Design review: a minibinder for an Amycolatopsis pithecellobii carrier domain

The target was a carrier domain-containing protein from Amycolatopsis pithecellobii, possibly a single domain of it.

Target sequence: MVNQTKQISEADAIRSWLRQQISQHTDRSLDLLENDVPLSSYGMDSISAISLAVEIEERYGLELDTDTLWEYRTIDRLVQLLTTLTPA

Starting binder sequence: NEEDSEEEIIAILLEILKKFKSELKEELRAVKRAAEEEGLDGKERRRARREVIRSFMREHTPELDAIWDILELYYDEEEEEEERRRRRRRKNN

A model of the two together, with the target as the first chain:
């Protein structure tokens, strides 16, 4: 592997995408999103949570349990989960 | 037992949410097929997808909000327990 774009970690790409989705769904600027703060702290409602789960599933070809966003409640935890679940 | 009943209610509510999620996924599959038949470009397909999600959520908001309020109260207890563990670790250092 000698492609310089491979230096960008998969985790960084997932984190950037998640932060964009969460920013849109919670109407919060990216600067206010902290990677280790529970998503419920940003006032995520039922519409945002279900929509986010479906978007994750479609983007990464996954099927998530319905309580995933409560179990993996921070951006860091979601990135760790998705990195584990997605093939390189 | 009230604890057993609470867990049964939570499991039922999670199953209902799973059914809503599955129904939304079916509608998204249908709109993707329709967009392909119409030859829509990528921007048009993303717009059609967003409208399906918005319409689905608008249709089911009363049920989803009621379920969400119950589940949020349940999982708030788990969040508080995790925070108490975090404080205990700091004290033990």
């Amino acid at each position: 592997m000698v492609n310089q774009t491979k230096q960008i970690s998969e985790a960084d790409a997932i984190r950037s995408w998640l932060r964009q989705q969460i920013s849109q769904h919670t109407d919060r600027s990216l600067d206010l999103l902290e990677n280790d703060v529970p998503l419920s702290s940003y006032g995520m409602d039922s519409i945002s949570a279900i929509s986010l789960a479906v978007e994750i599933e479609e983007r990464y070809g996954l099927e998530l349990d319905t309580d995933t966003l409560w179990e993996y409640r921070t951006i860091d935890r979601l990135v760790q989960l998705l990195t584990t679940l997605t093939p390189a | 037992n009230e604890e057993d009943s609470e867990e049964e209610i939570i499991a039922i509510l999670l199953e209902i949410l799973k059914k809503f999620k599955s129904e939304l996924k079916e509608e998204l599959r249908a709109v993707k097929r329709a967009a392909e038949e119409e030859g829509l470009d990528g921007k048009e397909r993303r717009r059609a997808r967003r409208e399906v999600i918005r319409s689905f959520m608008r249709e089911h908001t009363p049920e989803l909000d009621a379920i969400w309020d119950i589940l949020e109260l349940y999982y708030d207890e788990e969040e508080e327990e995790e925070e108490r563990r975090r404080r205990r670790r700091r004290k033990n250092n």

Every structure and binding outcome described here was predicted by computation rather than measured.

The first variant changed L to F at position 17 and E to M at position 79. With these mutations in place, the target was predicted to be engaged about as well as by the starting design. In the binder's first helix, L17 had rested against target T66 and W70, whereas the phenylalanine lay against I50 and T66. In the second helix, M79 kept the glutamate's contact with target R73 and added P38. Neither mutation was kept.

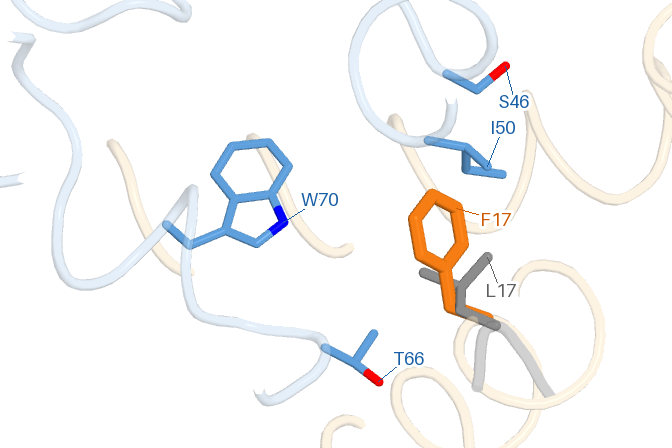
L to F at position 17 near target I50, T66 and W70, with the old side chain gray, the new one orange and target residues blue. Each close-up shows one of several predicted models, with close polar atoms joined by dashes; only those that persist from model to model count as bonds in the text.

Changing L to Q at position 17 alone was expected to make little difference to binding. The polar glutamine only grazed target I50, T66 and W70, while binder D76 picked up a salt bridge to target R73. Close hydrophobic packing at position 17 seemed dispensable in this setting, and the starting design remained the running best.

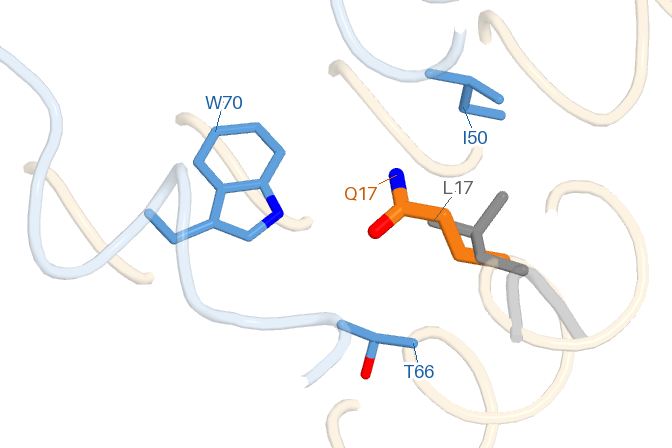
L to Q at position 17, with target I50, T66 and W70.

For T to G at position 61, predicted binding was much higher. The threonine, in the second helix, had only brushed target I47, and the glycine made no lasting contact. The differences lay elsewhere: binder K25 and R29 formed salt bridges to target E58 in place of R49, L14 took over packing against target T66 from L17, and K21 stopped packing against target E57. Removing the branched side chain may have let the helices settle differently, although the local contacts did not explain so large a gain. This variant became the running best.

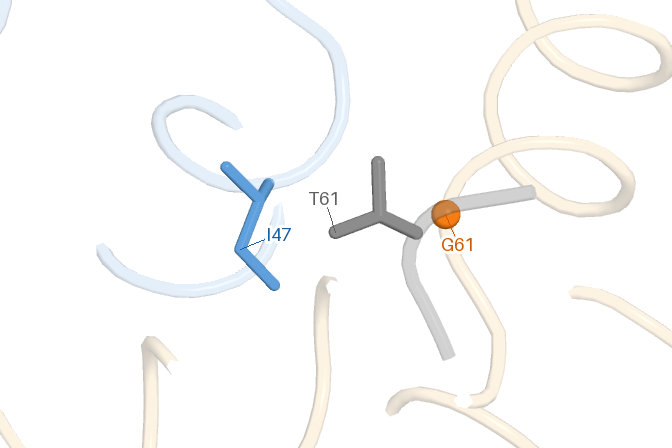
T to G at position 61, with target I47.

In the variant with F to Y at position 56, predicted recognition of the target was poorer. From the second helix, F56 had packed against target I47, a contact the tyrosine did not maintain. The salt bridge from binder K25 to target E58 also disappeared. The added hydroxyl was probably ill suited to a nonpolar spot beside an isoleucine, and the phenylalanine stayed.

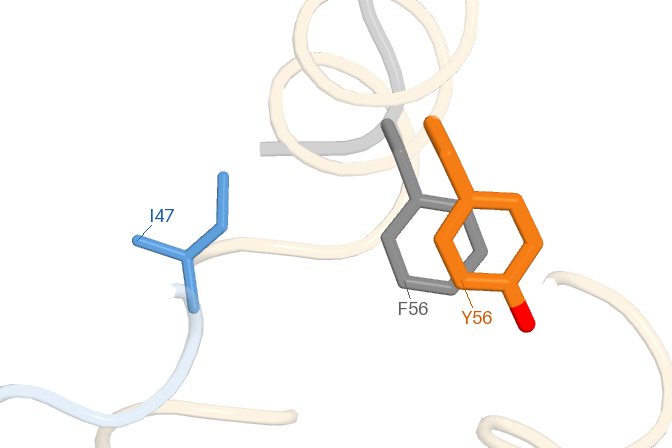
F to Y at position 56, with target I47.

With L to Q at position 24, the modelled binder engaged the target far worse than the running best did. L24, in the first helix, had made only glancing contact with target I47, I50 and S51. The glutamine packed against S51 and hydrogen bonded to its side chain and backbone, but binder K25 lost its bridge to target E58. New hydrogen bonds need not repay the cost of taking a polar group out of water, and the leucine may also have supported the binder's own helix packing. L24 was retained.

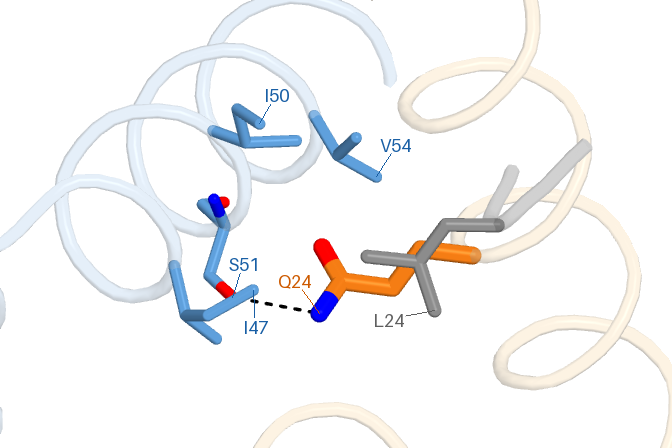
L to Q at position 24, with target I47, I50, S51 and V54.

Introducing K to R at position 25 together with L to I at position 71 was expected to weaken binding. K25 had lain across target V54 and E58 and paired with both E57 and E58. Arginine preserved the charge and the contacts with V54 and E57, but let go of E58. In the second helix, I71 packed against target W70 as the leucine had. The lost salt bridge was a plausible cause, though the mutations were not tested apart, and both were dropped.

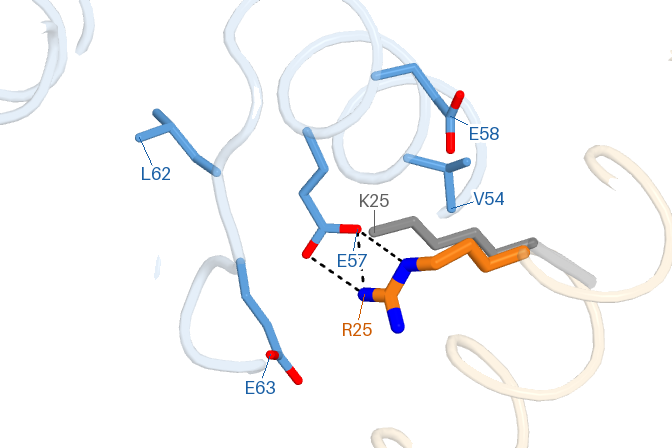
K to R at position 25, with target V54, E57 and E58.

For L to F at position 14 combined with E to N at position 79, computed binding was lower. F14, in the first helix, kept the backbone hydrogen bond to target T66 and the packing on T66 and D67, and also reached W70. Meanwhile binder L17 shifted from W70 to T66, K18 left T66, and K25 lost target E58. The shorter N79 no longer held target R73. Either crowding by the new ring or the loss at R73 could have been responsible, and the pair was set aside.

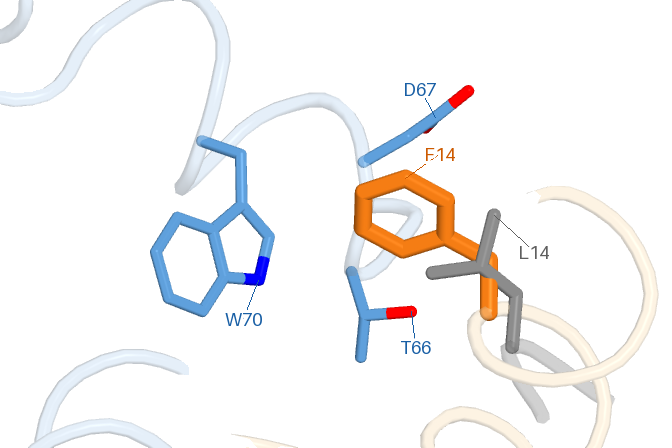
L to F at position 14, with target T66, D67 and W70.

In the variant with W to L at position 68, predicted recognition was far poorer. From the second helix, the tryptophan had covered target S46, A49, I50 and W70. With leucine, the binder could not be placed reliably on the target, so there were no new contacts to interpret. A branched aliphatic side chain may have fitted badly where a flat ring had lain. The mutation was rejected.

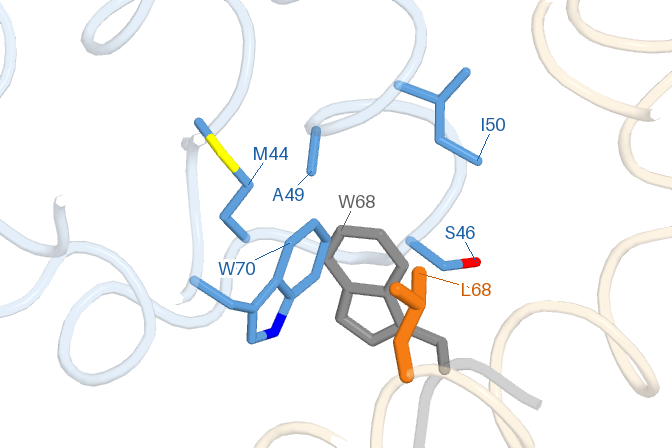
W to L at position 68, with target S46, A49, I50 and W70.

With L to V at position 17 and Y to V at position 75, the target was predicted to be engaged far worse than by the running best. L17 had packed against target I50 and W70. Y75, in the second helix, had hydrogen bonded to target D67, lain against D67 and W70, and made a backbone hydrogen bond with R73. No dependable binding arrangement emerged for the variant. Valine is short and favors helices less than leucine, so either mutation could have hurt, although the earlier tolerance at position 17 cast more suspicion on position 75. Neither was carried forward.

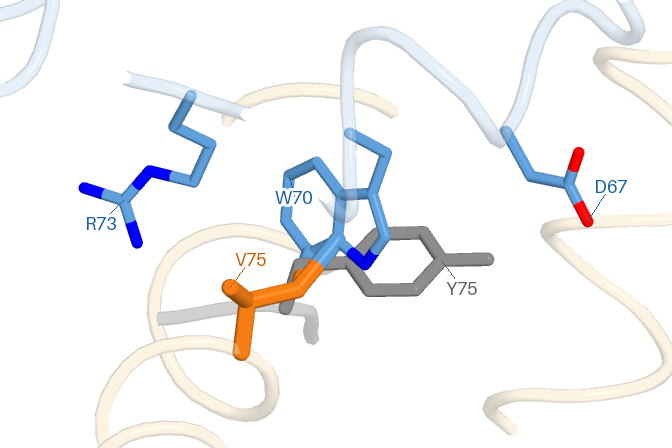
Y to V at position 75, with target D67, W70 and R73.

Changing Y to T at position 75 alone was expected to make binding much weaker. Again the binder's placement was unresolved, so replacing this one residue was enough to undo the modelled complex. Threonine has a hydroxyl, but presumably lacked both the reach to deliver it to target D67 and the ring surface to cover W70. Y75 stayed.

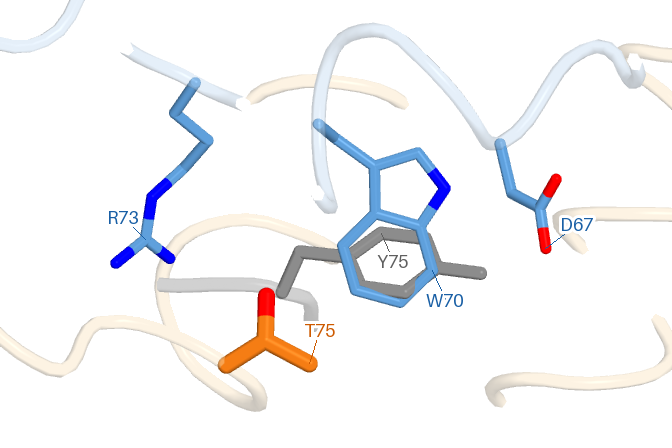
Y to T at position 75, with target D67, W70 and R73.

For L to V at position 24, predicted binding was much lower. The valine packed against target V54 instead of lightly touching I47, I50 and S51. Binder I53 gained a contact with target S51 and binder E72 a hydrogen bond to target S40, but L14 lost its hold on target T66 and K25 its bridge to E58. Since both a polar and a smaller nonpolar replacement had fared badly, L24 probably helped set the register of the wider interface. It was left unchanged.

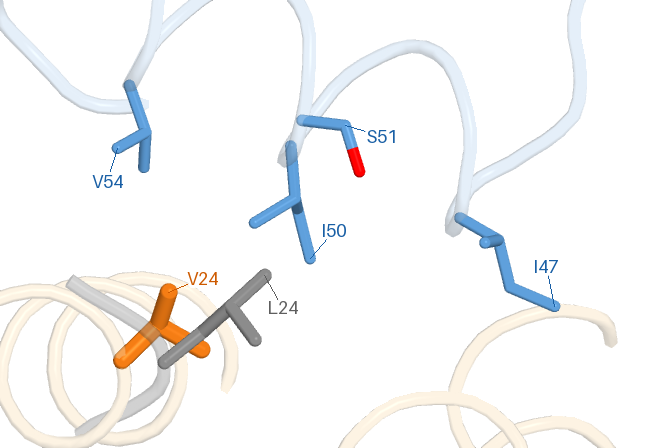
L to V at position 24, with target I47, I50, S51 and V54.

In the variant with E to A at position 72, computed recognition was poorer. The glutamate, in the second helix, had only skimmed target S40 and W70, and the alanine skimmed W70 alone. Farther away, binder L14 stopped packing against target T66 and K25 lost target E58. The small local change did not readily explain the result, and E72 was kept.

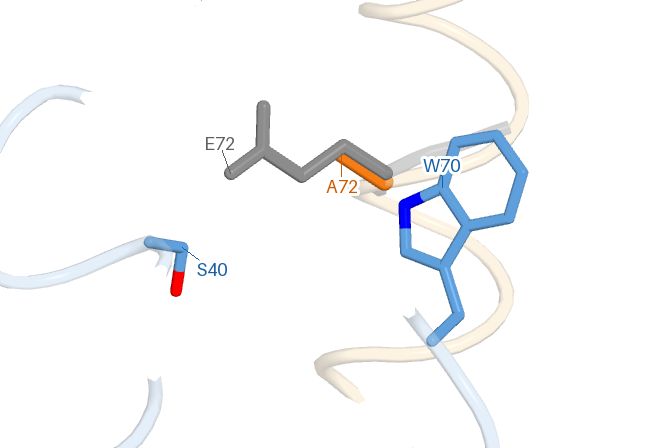
E to A at position 72, with target S40 and W70.

With L to A at position 64 and Y to F at position 75, modelled engagement was far worse than for the running best. Binder L64, in the second helix, had packed against target S46, I47 and I50, whereas the alanine hardly reached S46. F75 still lay against target W70 but lost the contacts with D67 and R73, having no hydroxyl to offer the aspartate. The contacts from binder L14 to T66 and K25 to E58 also suffered. Lost hydrophobic packing and lost hydrogen bonding could each have contributed, and both mutations were discarded.

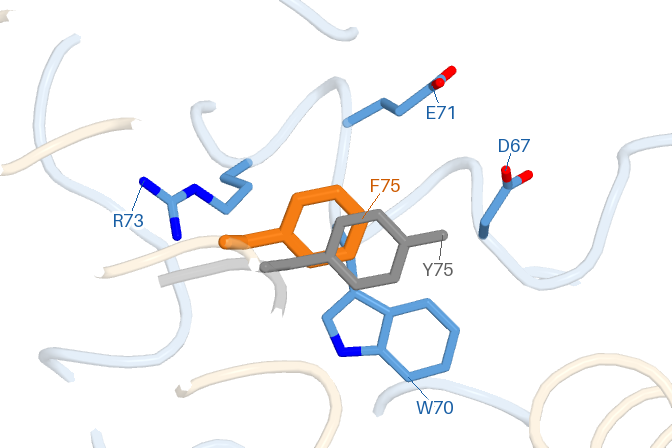
Y to F at position 75, with target D67, W70 and R73.

Changing W to G at position 68 was expected to leave binding about the same. The ring's packing against target S46, A49, I50 and W70 gave way to a backbone hydrogen bond with W70. Binder L64 and D65 formed backbone-mediated hydrogen bonds with target S46, and L17 met target T66 as L14 and K18 left it. Glycine may have allowed a closer backbone approach that leucine could not, which would mean that size alone did not govern this position. The running best was unchanged.

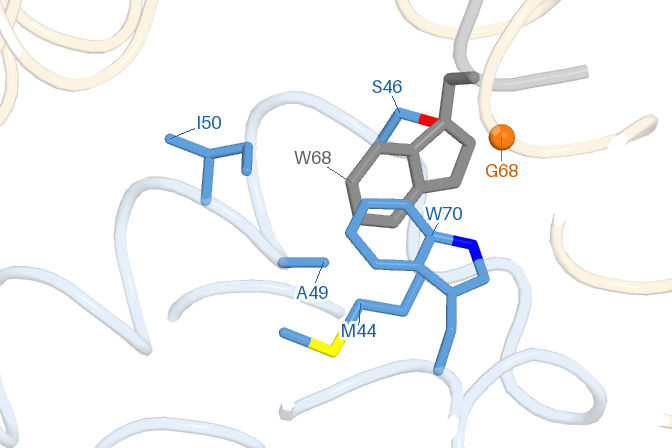
W to G at position 68, with target S46, A49, I50 and W70.

For D to L at position 76, predicted binding was higher. The aspartate, in the second helix, had formed a salt bridge with target R73, while the leucine made no persistent contact with the target. Binder E72 gained a hydrogen bond to target W70. An exposed salt bridge is often worth little, and leucine favors a helix more than aspartate does, so the benefit may have been indirect. This variant became the running best.

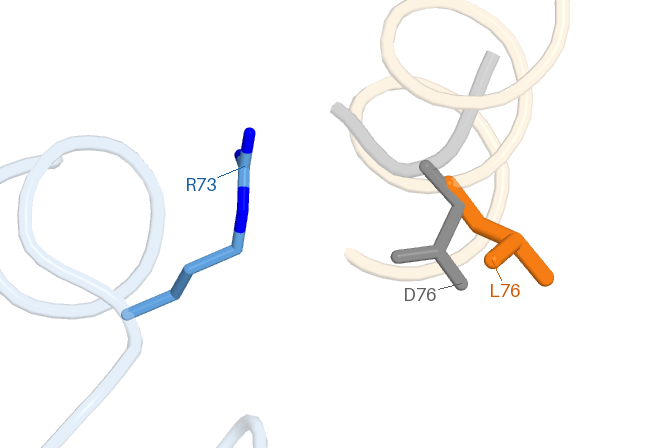
D to L at position 76, with target R73.

In the variant with W to F at position 68 and E to Y at position 79, predicted recognition was better. F68 preserved the packing against target S46, A49 and W70 and added D45, suggesting that a smaller flat ring suited the patch. Y79 gave up the glutamate's salt bridge to target R73 but still packed against it, as aromatic rings often do with arginine. Binder L17 replaced K18 against target T66. The gain could not be assigned to either mutation alone, and both entered the running best.

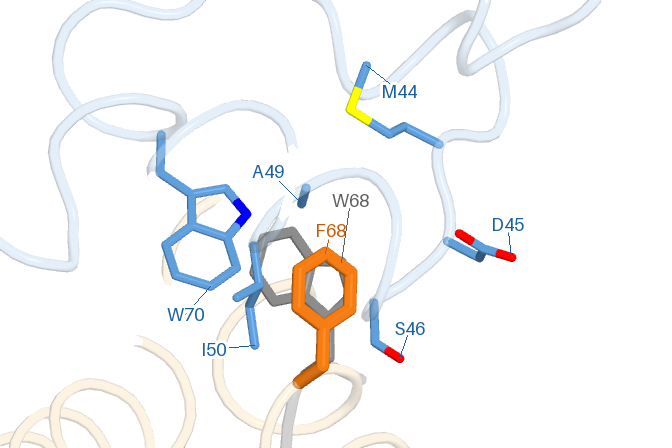
W to F at position 68, with target D45, S46, A49 and W70.

With K to R at position 25 and M to R at position 57, the target was predicted to be engaged worse than by the running best. R25 again kept target V54 and E57 but lost E58, which exchanged its salt bridge with binder R29 for one with R49. In the second helix, R57 retained the methionine's packing on target I47 and added a salt bridge to D45 and a hydrogen bond to S48. However, binder I53 left target I47 and binder L64 left target S46. The new polar contacts apparently did not offset these losses, though neither mutation was isolated, and both were dropped.

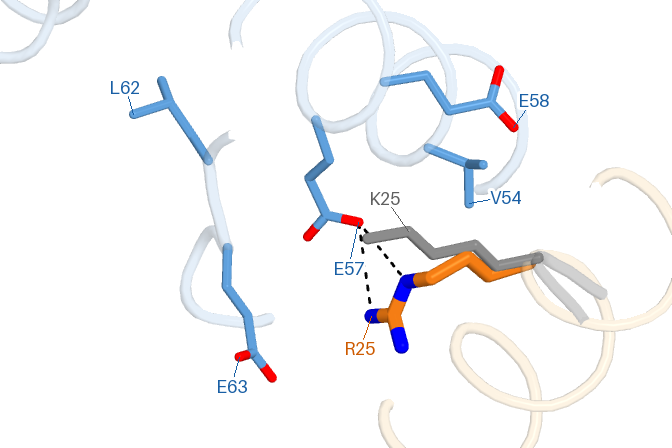
K to R at position 25, with target V54, E57 and E58.

The best design overall carried T to G at position 61, W to F at position 68, D to L at position 76 and E to Y at position 79. It was predicted to bind far better than the starting design, with a confidently modelled interface.

Final binder sequence: NEEDSEEEIIAILLEILKKFKSELKEELRAVKRAAEEEGLDGKERRRARREVIRSFMREHGPELDAIFDILELYYLEEYEEEERRRRRRRKNN

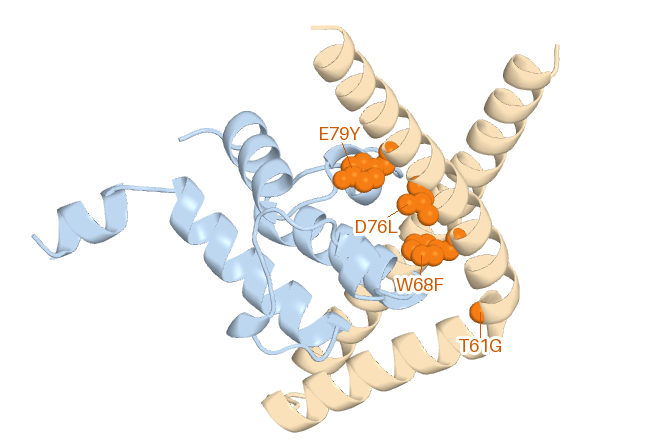
The final complex, with the target pale blue, the binder pale orange and side chains that differ from the start as orange spheres.

The predictions favored a binder that covered the target's helical I47 and I50 with nonpolar side chains, supplied by I53, F56, M57 and L64, with L17 also reaching I50. Around target W70, they favored tyrosine at position 75, hydrogen bonded to the loop residue D67, supported by L71 and E72, with L14 against target T66 and D67. The best design placed aromatic rings at position 68, over target S46 and A49, and at position 79, against target R73. The acidic target residues E57 and E58 were best met by binder K21, K25 and R29, and the bridge from K25 to E58 was missing from many of the poorer variants. Glycine at position 61 and leucine at positions 24 and 76 were preferred despite little or no direct contact.

The predictions argued against glutamine or valine at position 24, tyrosine at 56, leucine at 68, alanine at 72 and replacing the tyrosine at 75. Arginine at 25 and alanine at 64 were also suspect, though only tested alongside other mutations. Added hydrogen bonds and salt bridges were no guarantee of better predicted binding when existing contacts were disturbed.